The target is a PRC-barrel domain-containing protein from Halobacteria.

Target sequence: MARAFRDSDEGMKVVTSDGDEIGTVAEVHGDKAHVTPESGLGESIRQRLGWGDDDNDTYELSHSRVQSFSGNKIHLQD

Starting nanobody (VHH) binder, numbered sequentially along the chain: QVQLVESGGGVVQPGRSLRLSCAASGFDLEYHGMGWYRQAPGKQRELVAYISPLSRRLRYADSVKGRFTISRDNSKNTMYLQMNSLKPEDTAVYYCARISVIRGTAKYWGQGTQVTVSS

Backbone model:
Amino acid sequence: MARAFRDSDEGMKVVTSDGDEIGTVAEVHGDKAHVTPESGLGESIRQRLGWGDDDNDTYELSHSRVQSFSGNKIHLQD
Amino acid sequence: QVQLVESGGGVVQPGRSLRLSCAASGFDLEYHGMGWYRQAPGKQRELVAYISPLSRRLRYADSVKGRFTISRDNSKNTMYLQMNSLKPEDTAVYYCARISVIRGTAKYWGQGTQVTVSS
Repeated sequence: MARAFRDSDEGMKVVTSDGDEIGTVAEVHGDKAHVTPESGLGESIRQRLGWGDDDNDTYELSHSRVQSFSGNKIHLQD
Repeated sequence: QVQLVESGGGVVQPGRSLRLSCAASGFDLEYHGMGWYRQAPGKQRELVAYISPLSRRLRYADSVKGRFTISRDNSKNTMYLQMNSLKPEDTAVYYCARISVIRGTAKYWGQGTQVTVSS
């Protein structure tokens, strides 16, 4: 089980299991990371993450989606 | 470690321009909300300009609209405030800040740069 989010995770890149960088952690609160998505993030990736359309500055990423932390990257589960 | 360092302040005559810089280290400022605040003597620190993550939205205080422009250069990890048509009432210490996307308030501050507009 991956460790909890902590404030020092702000600035880490979020990466899918396929190796795509999809966003950057802007802020951590509880078991959520608030992620700034990459420009032009594809619709299928957005739907898999439960992220809506492009009208928000950041989107929530639940800790339950995290596979691991490594270097400056948060690796997501499939 | 998050650090913000302002520069570019000085003493200028009314009607002149200045460009302030805020060099960021310890994070990529492109992906965070950022702002410029100012504090005049005896007054509260006030938000002057805001730029959202990825530069999608800009906001300005009414007192500076049309005169000040916030921007950033992501390749230099630096934010700017272009201040045109300066007035004596713009005299203040100017601070850059990283702004919480949750609360909308400043989370990290620079140490400030003085701007003085006088004839």

All structures and binding outcomes here come from computed predictions, not measurements.

## Round 1: Y50L

The binder's Y50, in CDR2, only grazes the target's D57. How does Y50L rate as an edit for binding?

Result: Neutral, the prediction suggests, so the starting design remains the current lead. L50 makes no lasting contact, while the binder's V101 picks up packing against target H34. The tyrosine probably contributes little to the interface.

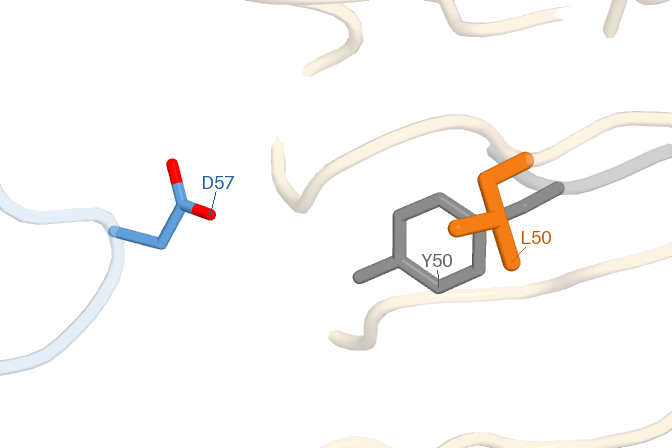
Y50L beside target D57, with the old side chain in gray, the new one in orange and the target in blue. The close-ups each come from a single predicted structure, whose polar contacts are dashed; the text follows the consensus of the predictions, so the two can differ.

## Round 2: I102S

In CDR3, the binder's I102 makes a backbone hydrogen bond to target E27 and rests against E27, H29 and H34. Does I102S give stronger binding than the current lead?

Result: No, predicted binding weakens, and the binder can no longer be placed reliably. Serine is probably too small and polar to cover the two histidines as isoleucine does.

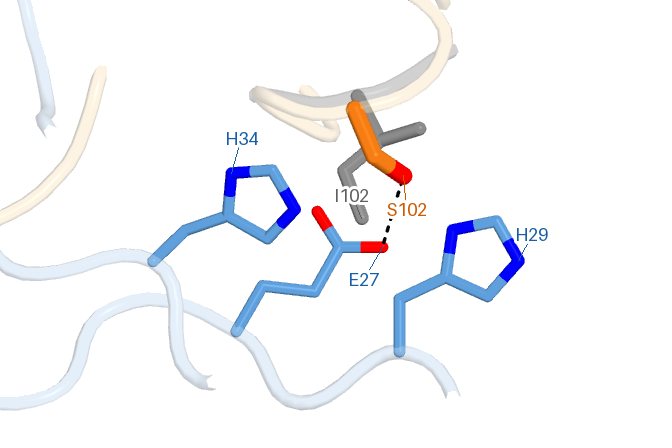
I102S with target E27, H29 and H34.

## Round 3: L54N

The binder's L54, in CDR2, lies against target T36. Is L54N expected to increase affinity?

Result: Yes, an increase is expected, and this variant becomes the current lead. N54 hydrogen-bonds to the backbone of target P37. Nearby, binder P53 now touches target T36, and binder R56 forms a salt bridge with target D57. An amide can pair with exposed backbone where leucine cannot, which may explain the gain.

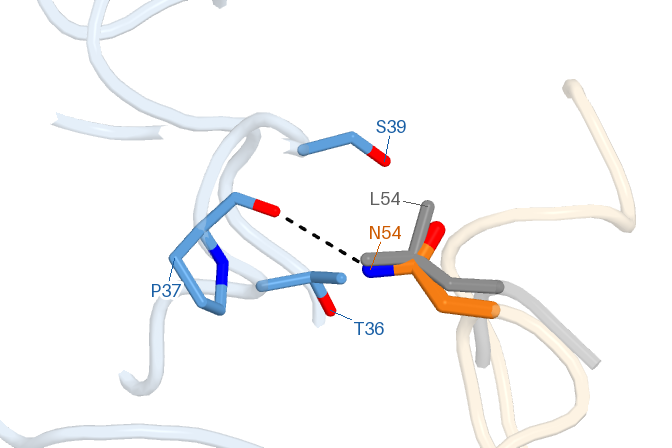
L54N with target T36, P37 and S39.

## Round 4: Y31D

In CDR1, the binder's Y31 covers target T24 and T36, and its backbone hydrogen-bonds to T36. Is Y31D an improvement or a regression in binding?

Result: A large predicted regression, with no dependable model of the complex. Aspartate likely gives up packing on the threonines while bringing negative charge to an already acidic target.

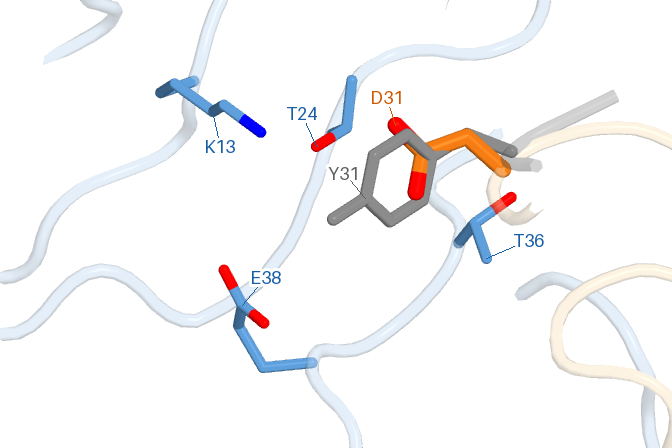
Y31D with target K13, T24, T36 and E38.

## Round 5: R103L

The binder's R103, in CDR3, has no consistent partner on the target. If you introduce R103L, does binding go down?

Result: Yes, predicted binding drops, and the binder's placement becomes uncertain. Direct contacts do not explain this, though the arginine may attract the acidic target from a distance.

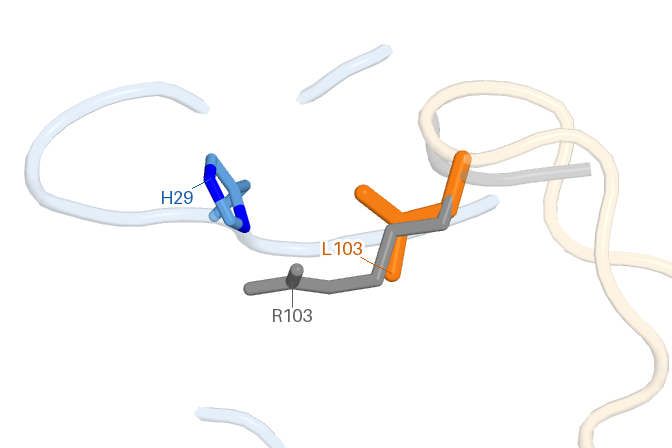
R103L with target H29.

## Round 6: Y31L+K107H

The binder's Y31 sits on target T24 and T36, while its K107, in CDR3, forms a salt bridge with target E10. How would you rate Y31L+K107H for binding?

Result: Harmful, according to the prediction. L31 keeps the T24 contact and the backbone bond, but neither it nor binder P53 now packs against T36. H107 has no stable partner. Lost packing and lost charge could both matter, and this round cannot separate them.

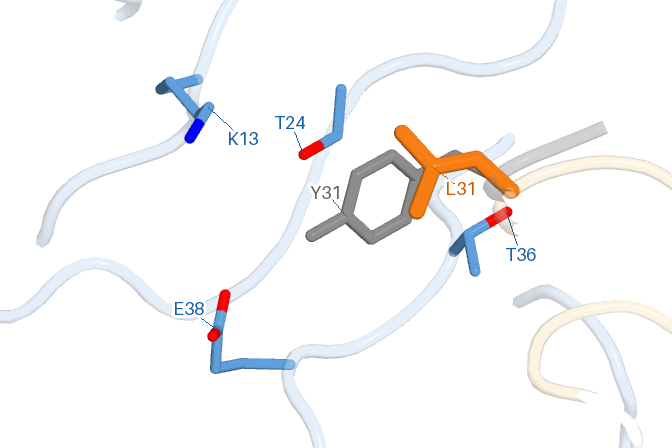
Y31L with target K13, T24, T36 and E38.

## Round 7: R57G+R98Q

The binder's R57, in CDR2, forms salt bridges with target D55 and D57 and hydrogen-bonds to the D55 backbone. Its R98, in CDR3, pairs with target E10. Does R57G+R98Q strengthen binding?

Result: No, modelled binding weakens, and no clear binding arrangement emerges. Removing two positive charges that face acidic residues is the likely cause, though either edit could dominate.

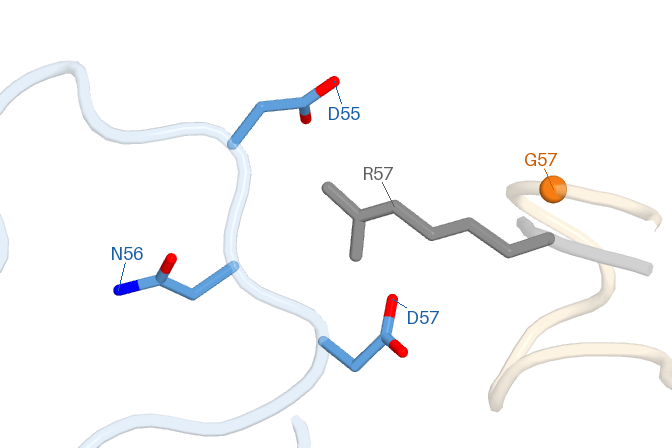
R57G with target D55, N56 and D57.

## Round 8: K107Q

Here the binder's K107, the salt-bridge partner of target E10, changes alone. Is K107Q expected to raise affinity?

Result: No, a decrease is expected. Q107 hydrogen-bonds to target E27, but the E10 bridge disappears, as does the one between binder R56 and target D57. A neutral hydrogen bond seems a poor substitute for positive charge beside these glutamates.

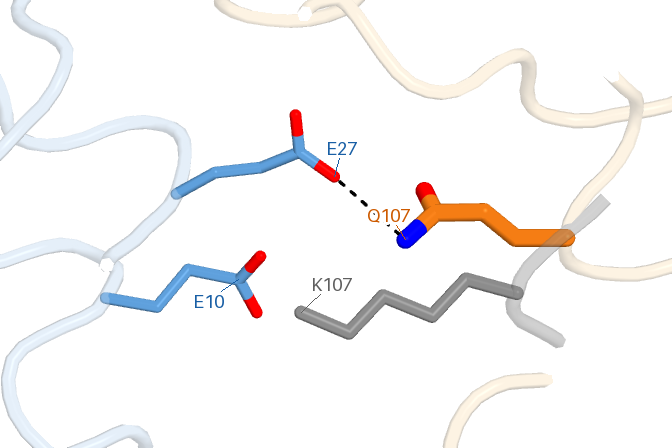
K107Q with target E10 and E27.

## Round 9: S52R+S100Y

The binder's S52, in CDR2, brushes target D57, and its S100, in CDR3, hydrogen-bonds to target E27. Is S52R+S100Y an improvement or a regression over the current lead?

Result: A regression in predicted binding, despite several new contacts. R52 packs and forms a salt bridge with D57, Y100 leans on E27, and binder R103 bonds to target E27 and the V28 backbone. However, the serine's hydrogen bond is gone, binder P53 leaves target D57, and binder V101 stops packing against target E27 and T58. One or both bulky side chains may displace their neighbours.

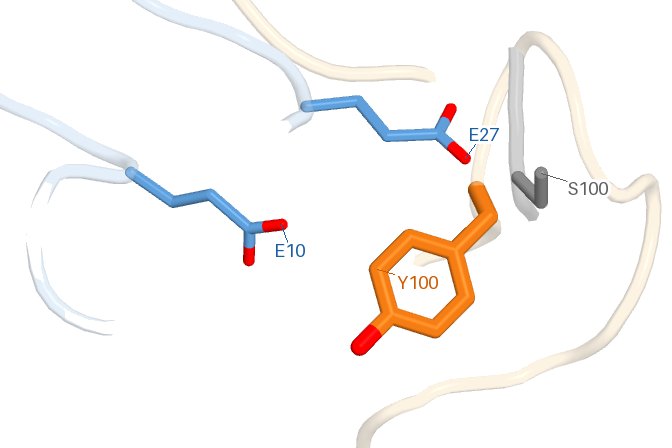
S100Y with target E10 and E27.

## Round 10: Y31R

The binder's Y31 lies over target T24 and T36, with a backbone bond to the latter. If you introduce Y31R, does binding go down?

Result: Yes, computed binding drops, and the complex cannot be modelled with confidence. Since aspartate also fares poorly, this spot seems to prefer uncharged packing to a charge of either sign.

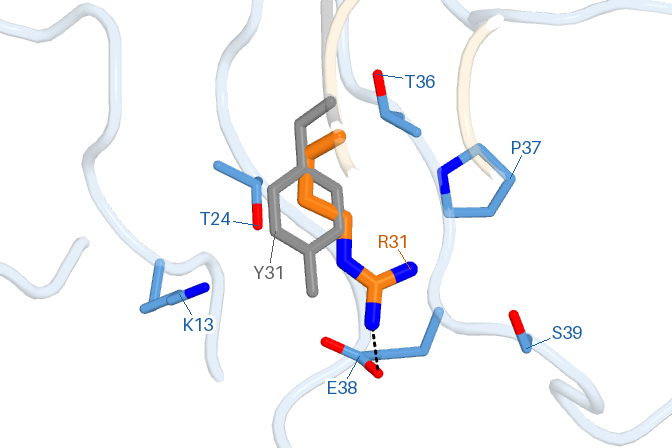
Y31R with target residues including K13, T24, T36 and E38.

## Round 11: P53V

In CDR2, the binder's P53 nestles against target T36 and D57. How does P53V rate for binding?

Result: Very harmful in the prediction, which yields no trustworthy placement. Valine is also small and nonpolar, so the loss probably reflects the shape of proline's ring or its restraint on the loop.

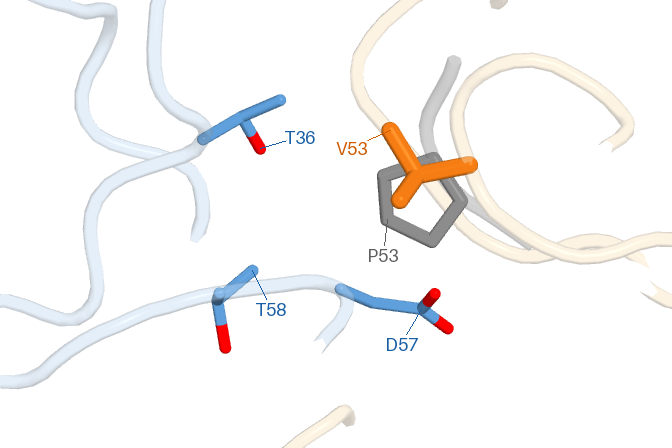
P53V with target T36, D57 and T58.

## Round 12: D28T+N54L

In the current lead, D28 of CDR1 holds no steady contact, and N54 hydrogen-bonds to the backbone of target P37. Does D28T+N54L bring stronger binding?

Result: No, binding is predicted to weaken. T28 finds no partner either, L54 trades the hydrogen bond for packing on target T36, and binder R56 loses its bridge to target D57. N54L is the likelier cause because it reverses round 3.

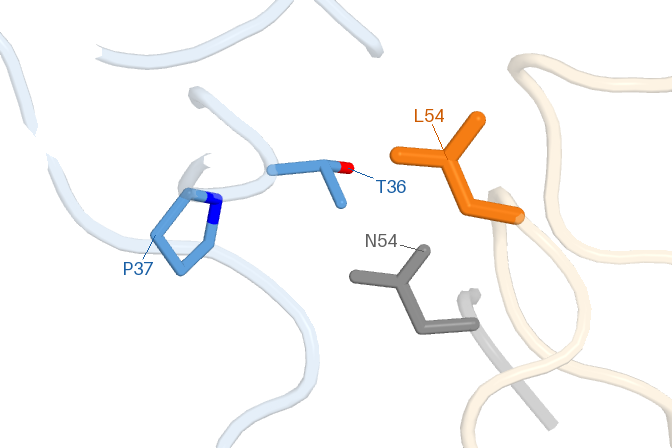
N54L with target T36 and P37.

## Round 13: P53R

The ring of the binder's P53 touches target T36 and the acidic D57. Is P53R expected to increase affinity?

Result: No, a large decrease is expected, and the binding geometry is unresolved. As with valine, losing proline may disturb the loop's fit, and a nearby opposite charge apparently cannot compensate.

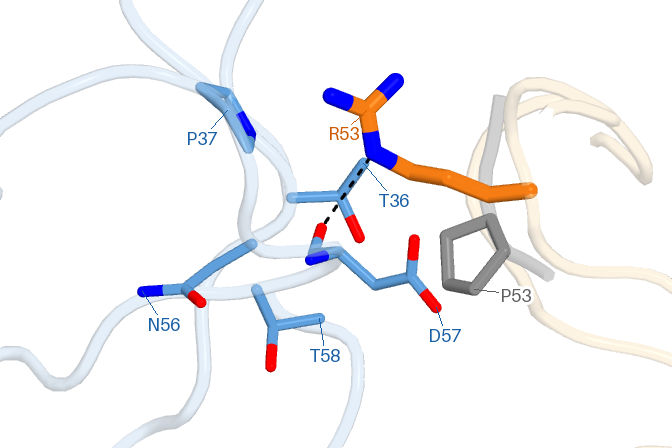
P53R with target T36, P37, N56, D57 and T58.

## Round 14: Y31P+H32F

In CDR1, the binder's Y31 contacts target T24 and T36, and its H32 rests on target A26. For binding, is Y31P+H32F an improvement or a regression?

Result: A predicted improvement, and both edits join L54N in the current lead. P31 keeps both threonine contacts and the backbone bond to T36, while F32 stays on A26. Binder V101 gains packing against target A26 and H34. Proline may steady the loop, and phenylalanine may suit alanine's methyl group better, but neither edit can be credited alone.

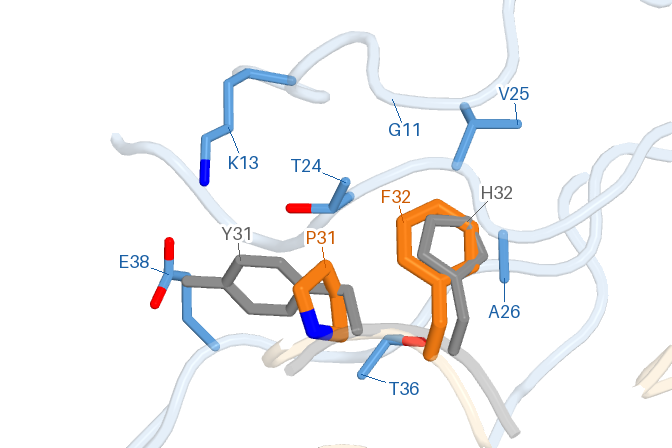
Y31P+H32F with target residues including T24, A26 and T36.

## Round 15: V101N

In CDR3, the binder's V101 fits among target A26, E27, H34 and T58, and its backbone hydrogen-bonds to E27. If you introduce V101N, does binding go down?

Result: Yes, predicted binding drops sharply. N101 retains the backbone bond but packs only against T58. A polar amide seems ill suited to the space that valine's methyl groups fill.

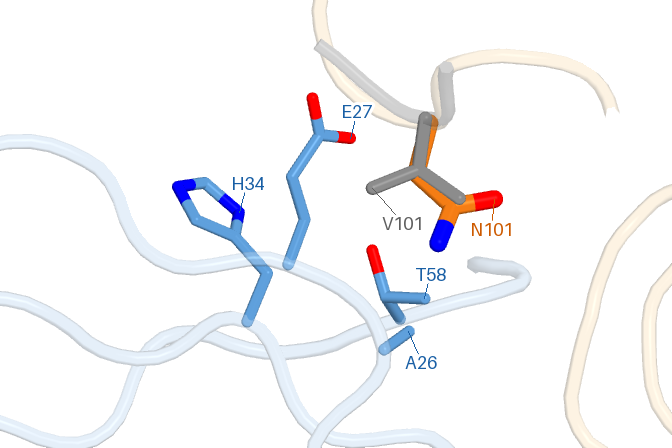
V101N with target A26, E27, H34 and T58.

## Round 16: V101T

Threonine resembles the binder's V101 in shape, offering target A26, E27, H34 and T58 a hydroxyl in place of one methyl. How would you rate V101T for binding?

Result: Harmful, as modelled. T101 keeps the backbone bond and adds another hydrogen bond to E27, but the packing is lost. Nonpolar contact appears to be worth more here than an extra polar bond.

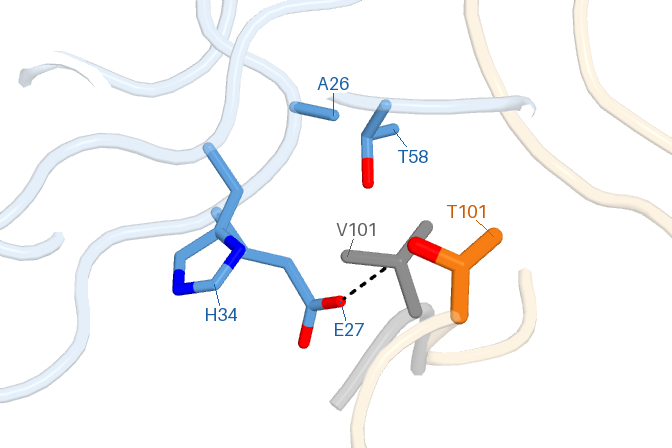
V101T with target A26, E27, H34 and T58.

## Round 17: G33P

The binder's G33, in CDR1, makes no persistent contact with the target. Does G33P give stronger binding than the current lead?

Result: Yes, stronger binding is predicted, and G33P is carried forward. P33 has no persistent contact either, so contacts do not explain the gain. Replacing flexible glycine with proline may help hold the loop in its binding shape.

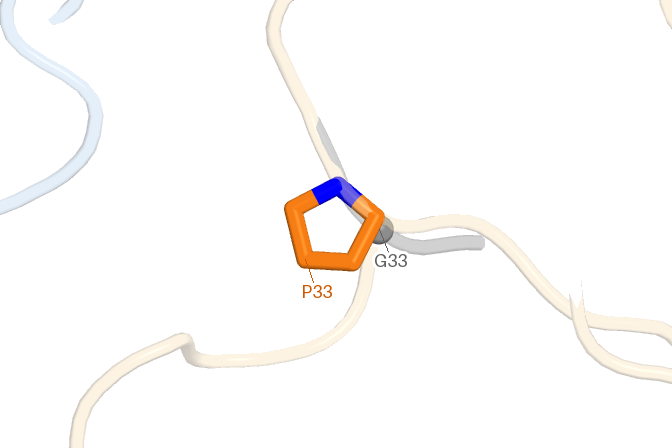
G33P, with no target residue near enough to be drawn.

## Round 18: F32I

The ring of the binder's F32 lies against target A26. Is F32I expected to raise affinity?

Result: No, a decrease is expected. I32 still touches A26, and binder R56 gains a salt bridge to target D57. However, binder P53, N54 and V101 lose their contacts with target T36, P37 and A26, respectively. The flat aromatic ring may help seat the neighbouring loops in a way that branched isoleucine cannot.

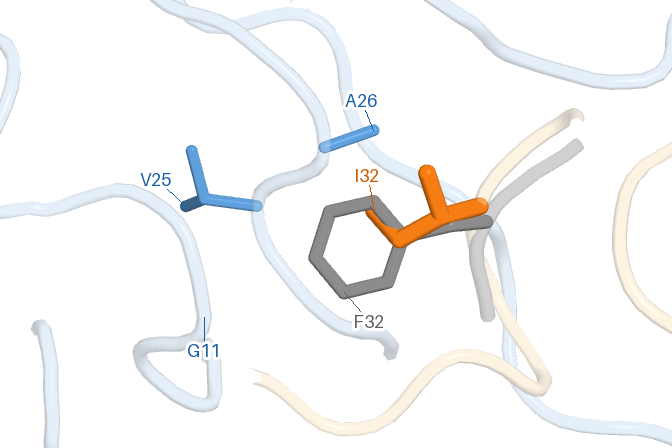
F32I with target G11, V25 and A26.

## Round 19: P31Y+I102P

The binder's P31 meets target T24 and T36. Its I102 covers target E27, H29 and H34 and makes a backbone bond to E27. Is P31Y+I102P an improvement or a regression?

Result: A large regression in predicted binding. Y31 keeps T24 and the backbone bond to T36 but loses the T36 packing, and P102 touches only H34. Binder V101 leaves target A26, while binder Y50 gains a hydrogen bond to target D57. Proline has no backbone NH to donate, which plausibly explains the missing E27 bond, though both edits may contribute to the decline.

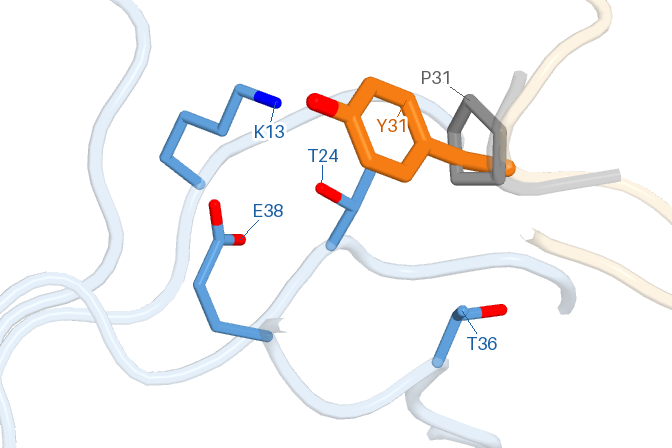
P31Y with target K13, T24, T36 and E38.

## What the predictions favor

The best design overall carries Y31P+H32F+G33P+L54N. It is predicted to bind far better than the starting design, and its interface is modelled with moderate confidence.

Final sequence: QVQLVESGGGVVQPGRSLRLSCAASGFDLEPFPMGWYRQAPGKQRELVAYISPNSRRLRYADSVKGRFTISRDNSKNTMYLQMNSLKPEDTAVYYCARISVIRGTAKYWGQGTQVTVSS

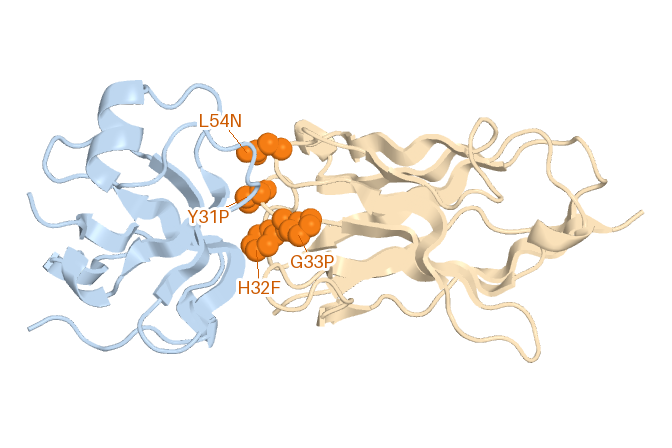
The whole final complex, with the target in pale blue, the binder in pale orange and side chains that differ from the start as orange spheres.

Against the target's strands, the predictions favor nonpolar side chains in CDR3. Binder V101 and I102 together cover target A26, E27, H29, H34 and T58, and both make backbone bonds to E27. In CDR1, they favor uncharged packing at position 31 against target T24 and T36, an aromatic ring at 32 over target A26, and proline at 33. In CDR2, they favor proline at 53 and an asparagine at 54 that reaches the backbone of target P37.

Around this core, the predictions favor positive charge. Binder R56 and R57 face the target's acidic D55 to D57 loop, while binder R98 and K107 pair with target E10, and K107 also with E27. Of these four, only K107 is tested alone.

The edits to avoid are polar replacements at binder positions 101 and 102, a charge at 31, replacement of P53, and removal of positive residues, even R103 with no steady contact. Proline at 102 and bulky residues at 52 and 100 also look unfavorable, although that evidence comes only from paired edits.